Target, a DUF2931 family protein from Xanthomonadales: MKKNGTLLLMVGLLAACATGTAKAKLPYDAWYLGFFAPPHMDVWVETADVEDINGVIAIRAGGGATSVARSGDPRGWPGNPVGGGREVRGTDLPKRIYVRRQSLVEPQTYRVTLEIPQRARDLMLSKVASDRVPDQLHYRNLLIVGLAPGGVAKAWVRSQSNQPIEVLCQQAEIEPKGPSQGLMGGRYAYSLKQLEPSTQEYVSKKKIPYESWKCPVTVDR

Starting minibinder, 63 residues: MLTKEEKVQEKVREFLEKKGVTKKFVIMDFEPGEFPASELLGVPDEEFNKAYDEIYKEVFGEE

The two are predicted to dock like this:
């Protein structure tokens, strides 16, 4: 039985030429930017901007409450990180991602510009077999960012069901203007009292395990 | 014929041009957010948020 590869190639070439979009270099229409926090270590993502490899800025690529309210140990990172977020459309792959967020249990506002390594972009163009339908290939077009107390940000690339691949870890800086950069009259400066009872209990009885999320020490790299 | 979202994007582009910012951009979420970022665009957030809210209200109405 012959494959119809010639027809597929002609359709692909004609479609690319007919659309005429230079930014349509990607094998998908969108990639996903997701955020999460360790158990109890709730975070409010104020905003995110994405600069792609061509210098195009996707603005408002993140925002709103992002927390993982679950029982369990906040120490370390989950084996299968997932996060809430948004699709990024109309741009190429990410080069840098700006994130400003409140760590609600400290509390502290952090800001960071994540420098997305080439390895992450290479992985985002690769395919893996679907865990659910093994003969289907899926792109690793999900970028998931974990945000821990102390300003640690770690990121993974994954497909829908495949084991995530760690691609960066960075230390954020303190946002000196505090929640919302001092805007909005304090309306969105969240407090511990607004968190779930189980998180309030955890924080009242346990110290935040800052050491458990630290980025690896790299010397002269 | 521009959609309302396309009108907002064009008006934001015009605002940024007046600020000397010529970077290309795409808006991922048009609803008035609490804190639209402009860090990578290089415009102070207060100025950007004010302009964005005015543009959104003009195009979408009372918002």
């Amino acid at each position: 039985m012959k494959k119809n590869g010639t027809l597929l190639l002609m359709v692909g070439l004609l479609a690319a030429c007919a659309t005429g979009t230079a930014k349509a270099k990607l094998p998908y229409d969108a990639w996903y930017l997701g955020f999460f926090a360790p158990p109890h270590m709730d975070v409010w993502v104020e905003t995110a901007d994405v600069e792609d490899i061509n210098g195009v800025i996707a603005i408002r690529a993140g925002g709103g409450a992002t927390s993982v309210a679950r029982s369990g140990d906040p120490r370390g990172w989950p084996g299968n990180p997932v996060g809430g977020g948004r699709e990024v459309r109309g741009t190429d792959l990410p080069k840098r991602i700006y994130v400003r967020r409140q760590s609600l249990v400290e509390p502290q506002t952090y800001r960071v510009t994540l420098e997305i390594p080439q390895r992450a972009r290479d992985l985002m163009l690769s395919k893996v077999a679907s865990d659910r339908v093994p003969d289907q290939l899926h792109y690793r077009n999900l970028l998931i960012v974990g945000l821990a107390p102390g300003g640690v940000a770690k990121a993974w690339v994954r497909s829908q069901s495949n084991q995530p691949i760690e691609v960066l870890c960075q230390q954020a800086e303190i946002e000196p203007k505090g929640p919302s950069q001092g805007l909005m009259g304090g309306r969105y400066a969240y407090s511990l009292k607004q968190l779930e009872p189980s998180t309030q209990e955890y924080v009242s009885k346990k110290k935040i395990p800052y050491e458990s999320w630290k980025c690896p020490v790299t010397v002269d790299r | 014929m521009l959609t309302k979202e396309e009108k907002v994007q064009e008006k934001v582009r015009e605002f940024l041009e007046k600020k000397g910012v010529t970077k290309k951009f795409v808006i991922m979420d048009f609803e008035p957010g609490e804190f639209p970022a402009s860090e990578l665009l290089g415009v102070p957030d207060e100025e950007f948020n004010k302009a964005y809210d005015e543009i959104y209200k003009e195009v979408f109405g009372e918002e």

The site lay on a sheet of the target. The binder's first strand paired with target Ile57 and Ile59, its following loop ran past target Arg60, and its second helix rested near target Asp49, Glu51 and Tyr98. All structures, and all gains, losses and neutral effects, were computed rather than measured. Each step altered the baseline, the best design up to that point.

What p.Glu39Val produced in the first step was weaker predicted binding. Both side chains lay against target Tyr98 from the binder's second helix, so the contacts left the decline unexplained.

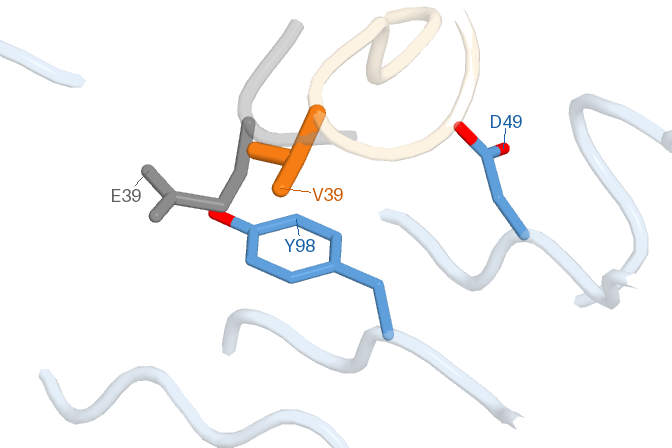
p.Glu39Val beside target Asp49 and Tyr98, with the old side chain gray, the new one orange and target residues blue. Each close-up shows one of several predicted models, with close polar atoms joined by dashes; a bond that most other predictions lack is treated as absent in the text.

Next came p.Phe30Trp, p.Glu34Arg, p.Glu39Val and p.Asp45Val: predicted binding deteriorated. In the binder's loop, Arg34 gave up target Trp44 and Tyr188 and approached the like charge of target Arg86. Binder Val45 traded a salt bridge with target Arg100 for contact with target Leu183. Either change could have contributed, as could Val39.

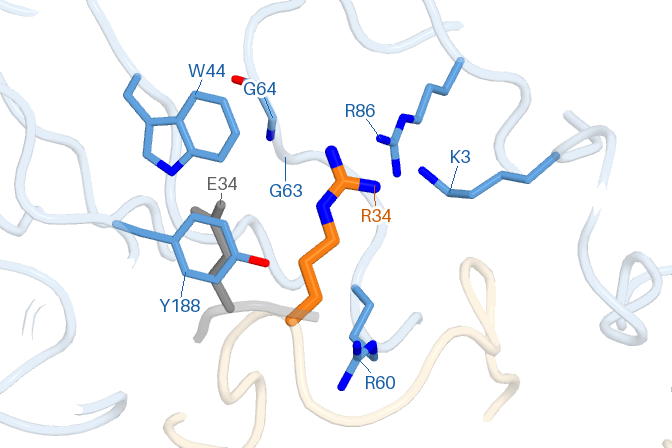
p.Glu34Arg with target Trp44, Arg60, Arg86 and Tyr188.

The binder with p.Phe35Tyr, p.Leu41Glu, p.Glu46Tyr and p.Phe48Leu underperformed the baseline in the prediction. Binder Tyr35 found a hydrogen bond to target Ser180, but position 41 left target Ile57 and Ile59, and position 48 left Ile59. Uncovering these nonpolar side chains may have outweighed the gains.

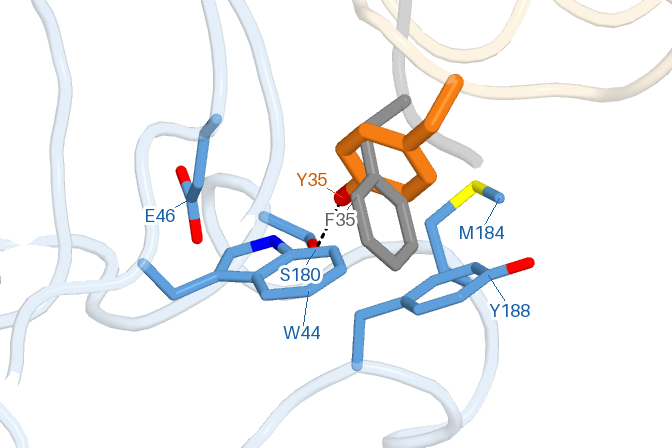
p.Phe35Tyr near target Glu46, Ser180, Met184 and Tyr188, with the old binder laid onto the new pose.

Together, p.Lys23Tyr, p.Lys24Tyr and p.Val26Ala greatly weakened the predicted interaction. No reliable pose emerged. Binder Lys24 and Val26 had supplied backbone pairing to the target strand, and alanine favors strands less than valine does, although its role was not isolated.

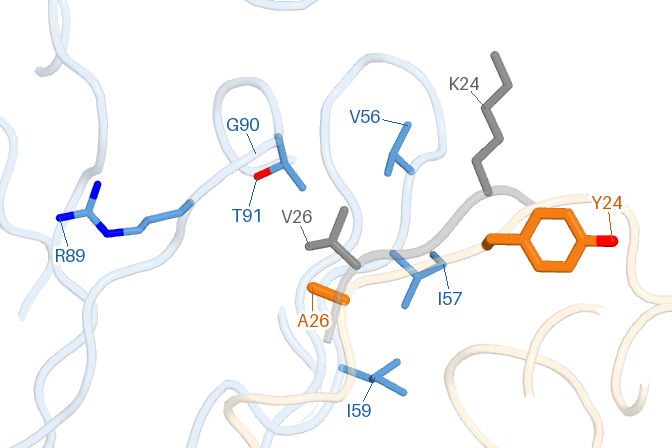
p.Val26Ala and p.Lys24Tyr near target Val56, Ile57, Ile59 and Thr91, with the variant laid onto the earlier pose.

With p.Glu31Ala, the binder ranked alongside the baseline in predicted binding. This loop residue held target Arg60 through its backbone, which alanine did too, so the carboxylate appeared dispensable. The starting design remained the baseline.

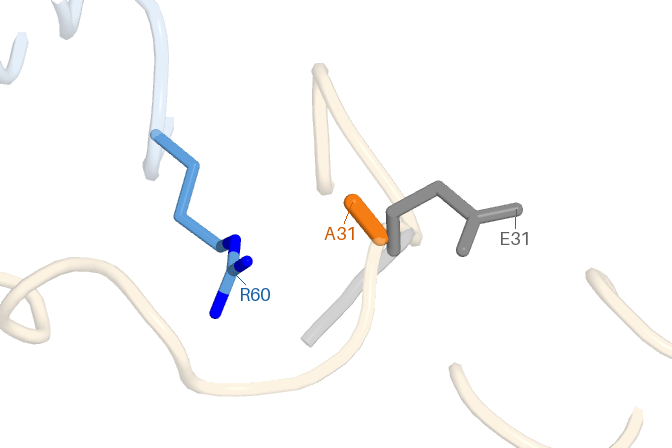
p.Glu31Ala beside target Arg60.

For predicted binding, p.Glu39Leu was harmful. Leucine kept the contact with target Tyr98, while packing around target Ile59 rearranged and binder Leu40 lost target Val50. Since valine had also fared worse, the glutamate's polarity may have helped in this setting.

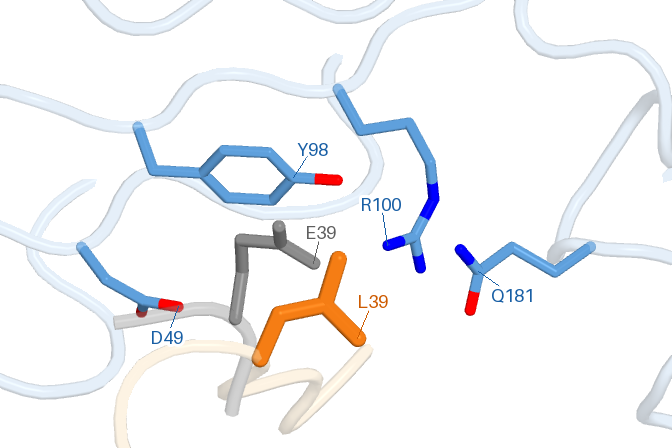
p.Glu39Leu with target Asp49, Tyr98 and Arg100.

What p.Phe35Leu, p.Ser38Asp and p.Leu40Gln produced was weaker modelled binding. Binder Leu35 no longer reached target Ser180 or Met184, and binder Asp38 put a negative charge beside target Asp49. Binder Gln40 lost target Val50, Glu51 and Ile57. Reduced packing and repulsion were both plausible causes.

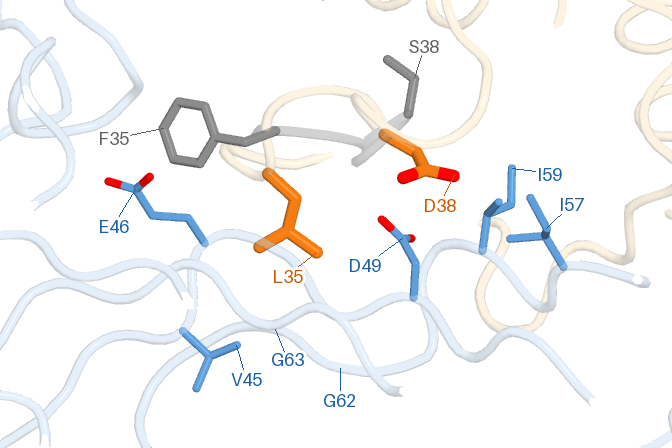
p.Phe35Leu and p.Ser38Asp near target Glu46, Asp49, Ile57 and Ile59.

The following step was p.Leu40Glu alone: predicted binding fell. Leucine had reached from the second helix across target Asp49, Val50, Glu51, Ile57 and Tyr98. Glutamate retained only Tyr98 and sat near the like charge of Glu51, apparently a poor match for a partly nonpolar patch edged with acids.

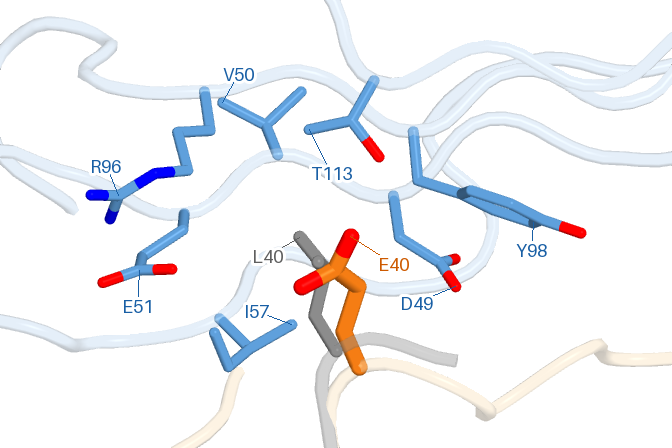
p.Leu40Glu among target Asp49, Val50, Glu51, Ile57 and Tyr98.

The binder with p.Phe30His, p.Glu31Phe, p.Glu39Arg and p.Glu46Ser fell far short of the baseline in predicted binding. Binder Arg39 formed a salt bridge with target Glu173 but also crowded positively charged target Arg111. Binder Phe31 lost the backbone bond to target Arg60, and binder Ser46 left target Leu183. The blame could not be apportioned.

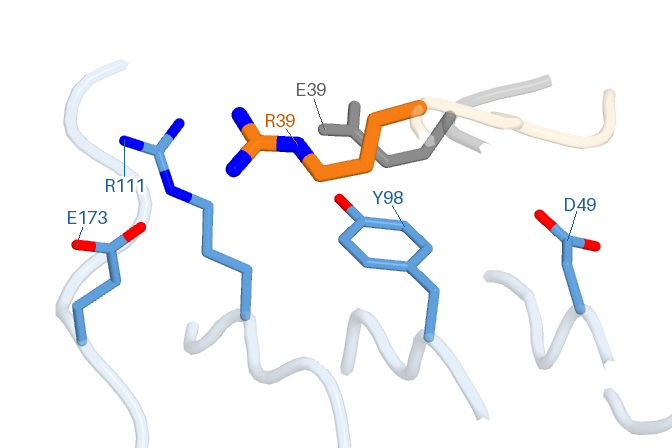
p.Glu39Arg with target Tyr98, Arg111 and Glu173.

On its own, p.Leu40Phe strengthened the predicted interaction. The ring kept leucine's partners and extended to target Arg96, Ile97 and Thr113, while its backbone hydrogen-bonded to target Asp49. A broad, uncharged side chain probably filled this patch more completely, consistent with the poorer results for glutamate and the glutamine variant. This design became the baseline.

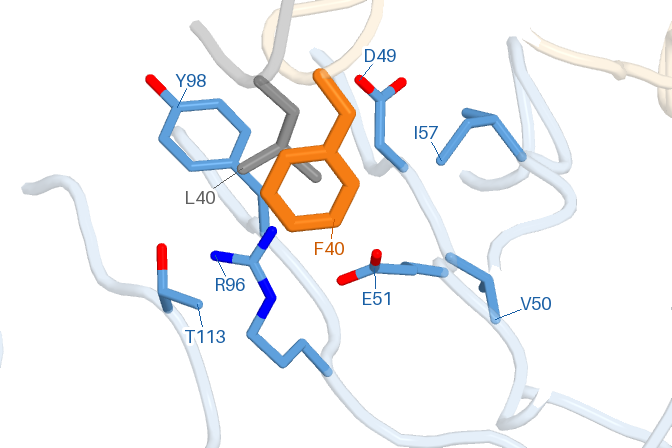
p.Leu40Phe among target Asp49, Glu51, Ile57, Arg96, Tyr98 and Thr113.

With p.Gln9Leu, p.Lys24His and p.Leu41Phe, the binder ranked above the baseline in predicted binding. Binder His24 kept the strand pairing and added a hydrogen bond to the backbone of target Cys17. Binder Phe41 covered target Ile57 and Ile59 as leucine had, while Leu9 had no lasting target contact. The pose shifted, leaving binder Phe35 against target Asp49 and both isoleucines. A better nonpolar cluster was one possible explanation, and all three substitutions were carried forward.

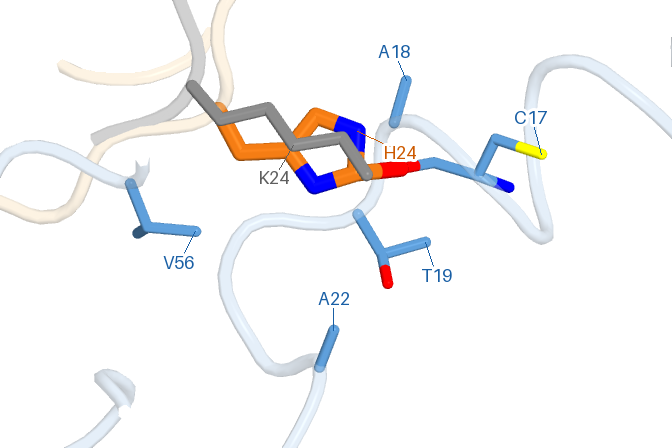
p.Lys24His near target Cys17 and Val56.

For predicted binding, p.Gly33Pro was detrimental. Proline reached target Ile59, and binder Asp29 gained a salt bridge with target Arg60, but the backbones of binder Asp29 and Glu31 both released that arginine. The rigid ring probably denied the loop a shape that glycine allowed.

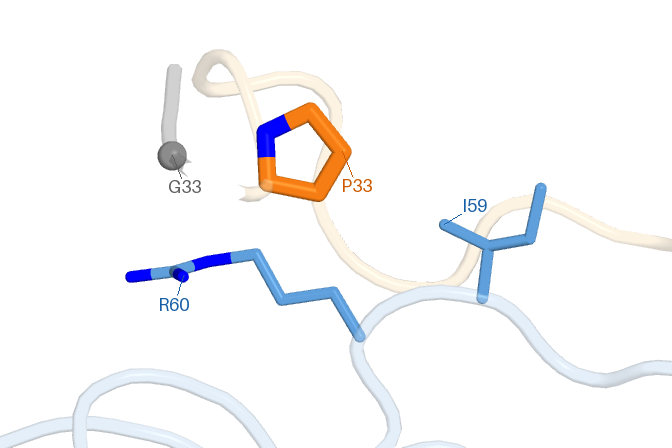
p.Gly33Pro beside target Ile59 and Arg60.

What p.Glu34Lys, p.Phe35Asn, p.Pro36Val and p.Phe40His produced was much weaker predicted binding. In a shifted pose, binder Asn35 exchanged the target isoleucines for target Arg60. Binder His40 hydrogen-bonded to target Asp49 but lost target Glu51, Arg96 and Tyr98. New polar bonds seemingly could not replace the phenylalanines' packing, though the other substitutions may have contributed.

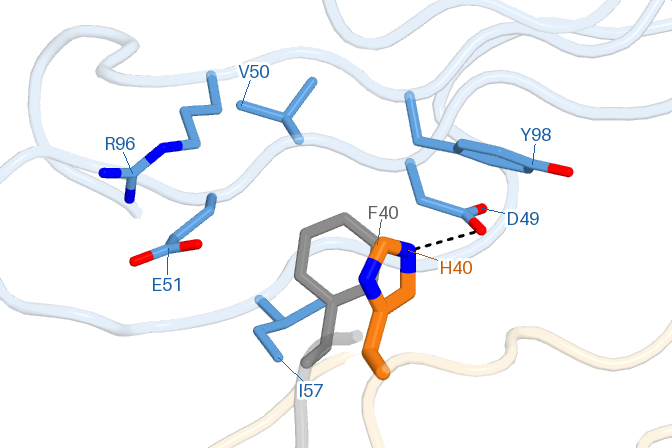
p.Phe40His among target Asp49, Glu51, Ile57, Arg96 and Tyr98.

Then came p.Phe35Glu alone: predicted binding deteriorated sharply. The loop's phenylalanine had covered target Asp49, Ile57 and Ile59, whereas glutamate only grazed target Thr47 and Arg60. The pose moved, and binder Tyr52 lost Arg60. A carboxylate was presumably ill suited to lying between nonpolar side chains and another acid.

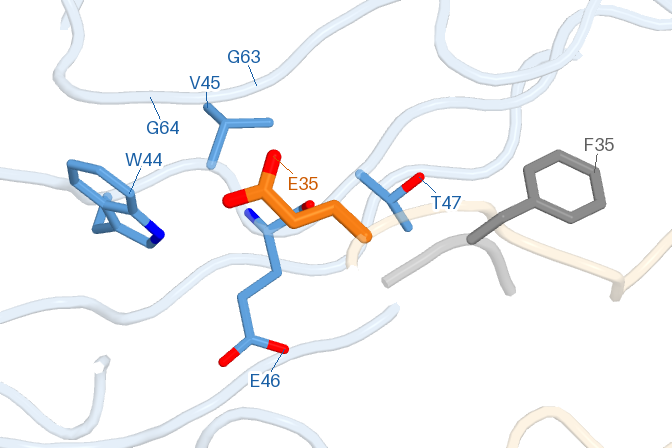
p.Phe35Glu near target Trp44, Glu46 and Thr47, with the old binder laid onto the new pose.

The binder with p.Ile27Lys, p.Asp29Asn, p.Glu46Ile and p.Tyr52Ile was predicted to underperform the baseline badly. It could not be placed with confidence. Binder Ile27 had rested on target Ile59, and binder Asp29 and Tyr52 had hydrogen-bonded to target Arg60, so neighboring supports may have been disturbed together.

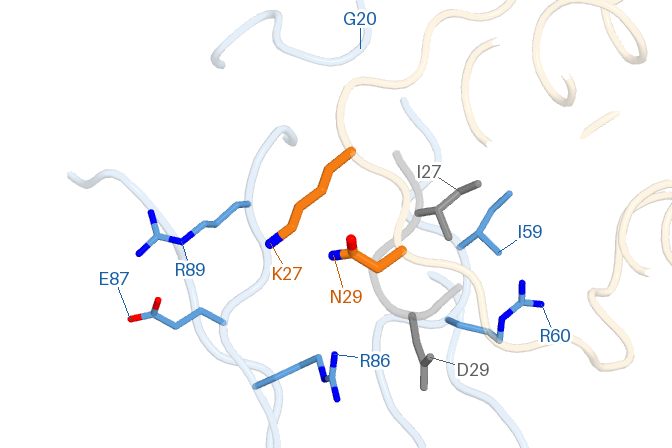
p.Asp29Asn and p.Ile27Lys near target Ile59, Arg60 and Arg86, with the variant laid onto the earlier pose.

As a set, p.Arg13Lys, p.His24Lys, p.Val26Lys and p.Glu39Lys weakened the predicted interaction. Strand pairing survived, but binder positions 13 and 24 lost hydrogen bonds to the backbones of target Ala18 and Cys17, respectively. Binder Glu39 had by now acquired a salt bridge with target Arg96 and a hydrogen bond to target Thr113, and lysine kept neither. Added positive charge near that arginine may have hurt.

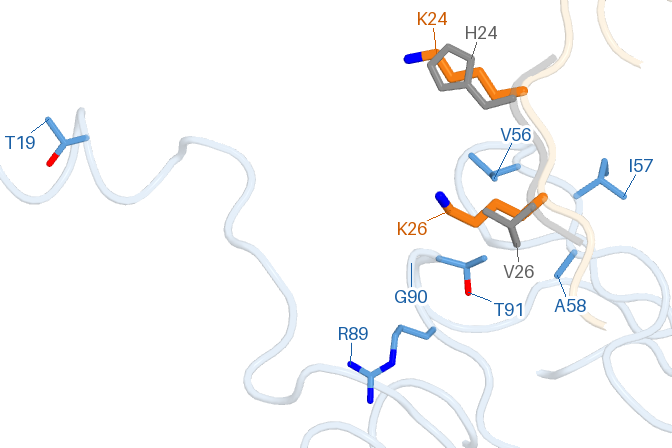
p.Val26Lys and p.His24Lys near target Val56, Ile57, Ala58 and Gly90.

With p.His24Lys, p.Met28Gln, p.Pro36Asp and p.Glu39Val, the binder ranked above the baseline in predicted binding. Just past the strand, binder Gln28 preserved methionine's contacts with target Ala58 through Ala61 and Val88, and its amide could hydrogen-bond to the backbone of target Arg89. Binder Asp36 added a hydrogen bond to target Tyr98 and a salt bridge with target Arg100. These gains plausibly offset the bonds surrendered at binder positions 24 and 39. All four substitutions were kept, including the valine that had fared worse alone in the starting design.

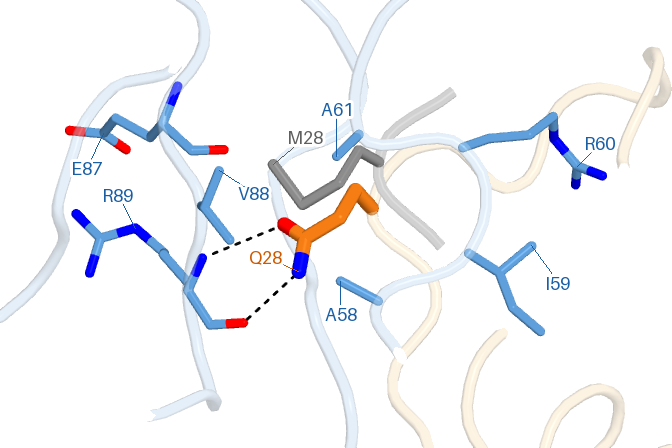
p.Met28Gln among target Ala58, Arg60, Ala61, Val88 and Arg89.

For predicted binding, the combination of p.Val26Ile, p.Gly33Pro and p.Val39Glu was very harmful. Binder Ile26 kept the strand pairing and added target Thr91, but the restored Glu39 only touched target Tyr98, without regaining its salt bridge. With Pro33, binder Glu31 again lost its backbone bond to target Arg60. That recurrence made proline a suspect, though not a proven cause.

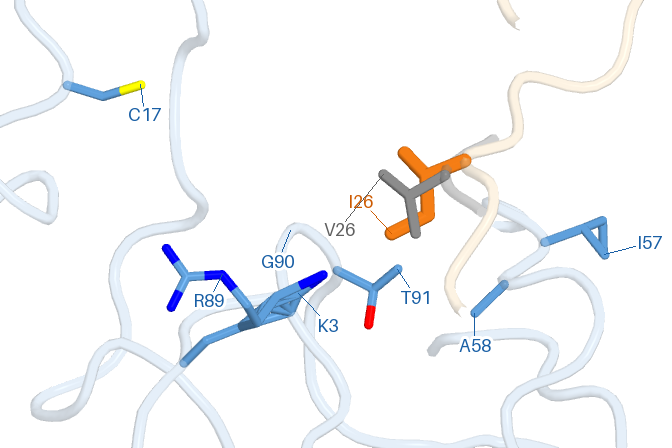
p.Val26Ile near target Ile57, Ala58, Gly90 and Thr91.

The best design was therefore that of the seventeenth step, carrying p.Gln9Leu, p.Met28Gln, p.Pro36Asp, p.Glu39Val, p.Leu40Phe and p.Leu41Phe. Its modelled interface was confident, and its predicted binding far exceeded that of the start.

Final sequence: MLTKEEKVLEKVREFLEKKGVTKKFVIQDFEPGEFDASVFFGVPDEEFNKAYDEIYKEVFGEE

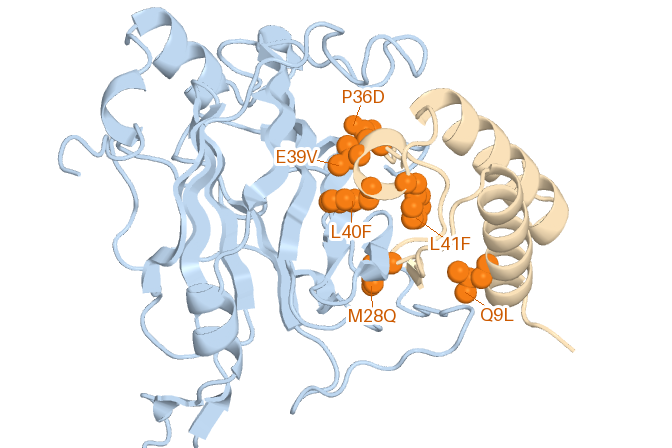
The final complex, with the target pale blue, the binder pale orange and side chains differing from the start as orange spheres.

The predictions favored a binder that paired its backbone with target Ile57 and Ile59 through positions 24, 26 and 28, and covered those isoleucines with nonpolar side chains at 25, 27, 35, 40 and 41. The clearest evidence was for phenylalanine at binder positions 35 and 40, the latter spanning the patch from target Asp49 to Tyr98. Around this core they favored a flexible Gly33, with backbone bonds from binder positions 29 and 31 to target Arg60. Binder Gln28 facing the target Arg89 backbone and Asp36 facing target Tyr98 and Arg100 were supported only as part of a group, and position 39 had no clear preference across designs. The predictions disfavored acids at binder positions 35 and 40, proline at 33 and, less certainly, polar replacements elsewhere in the nonpolar cluster or positive charges near the target's arginines.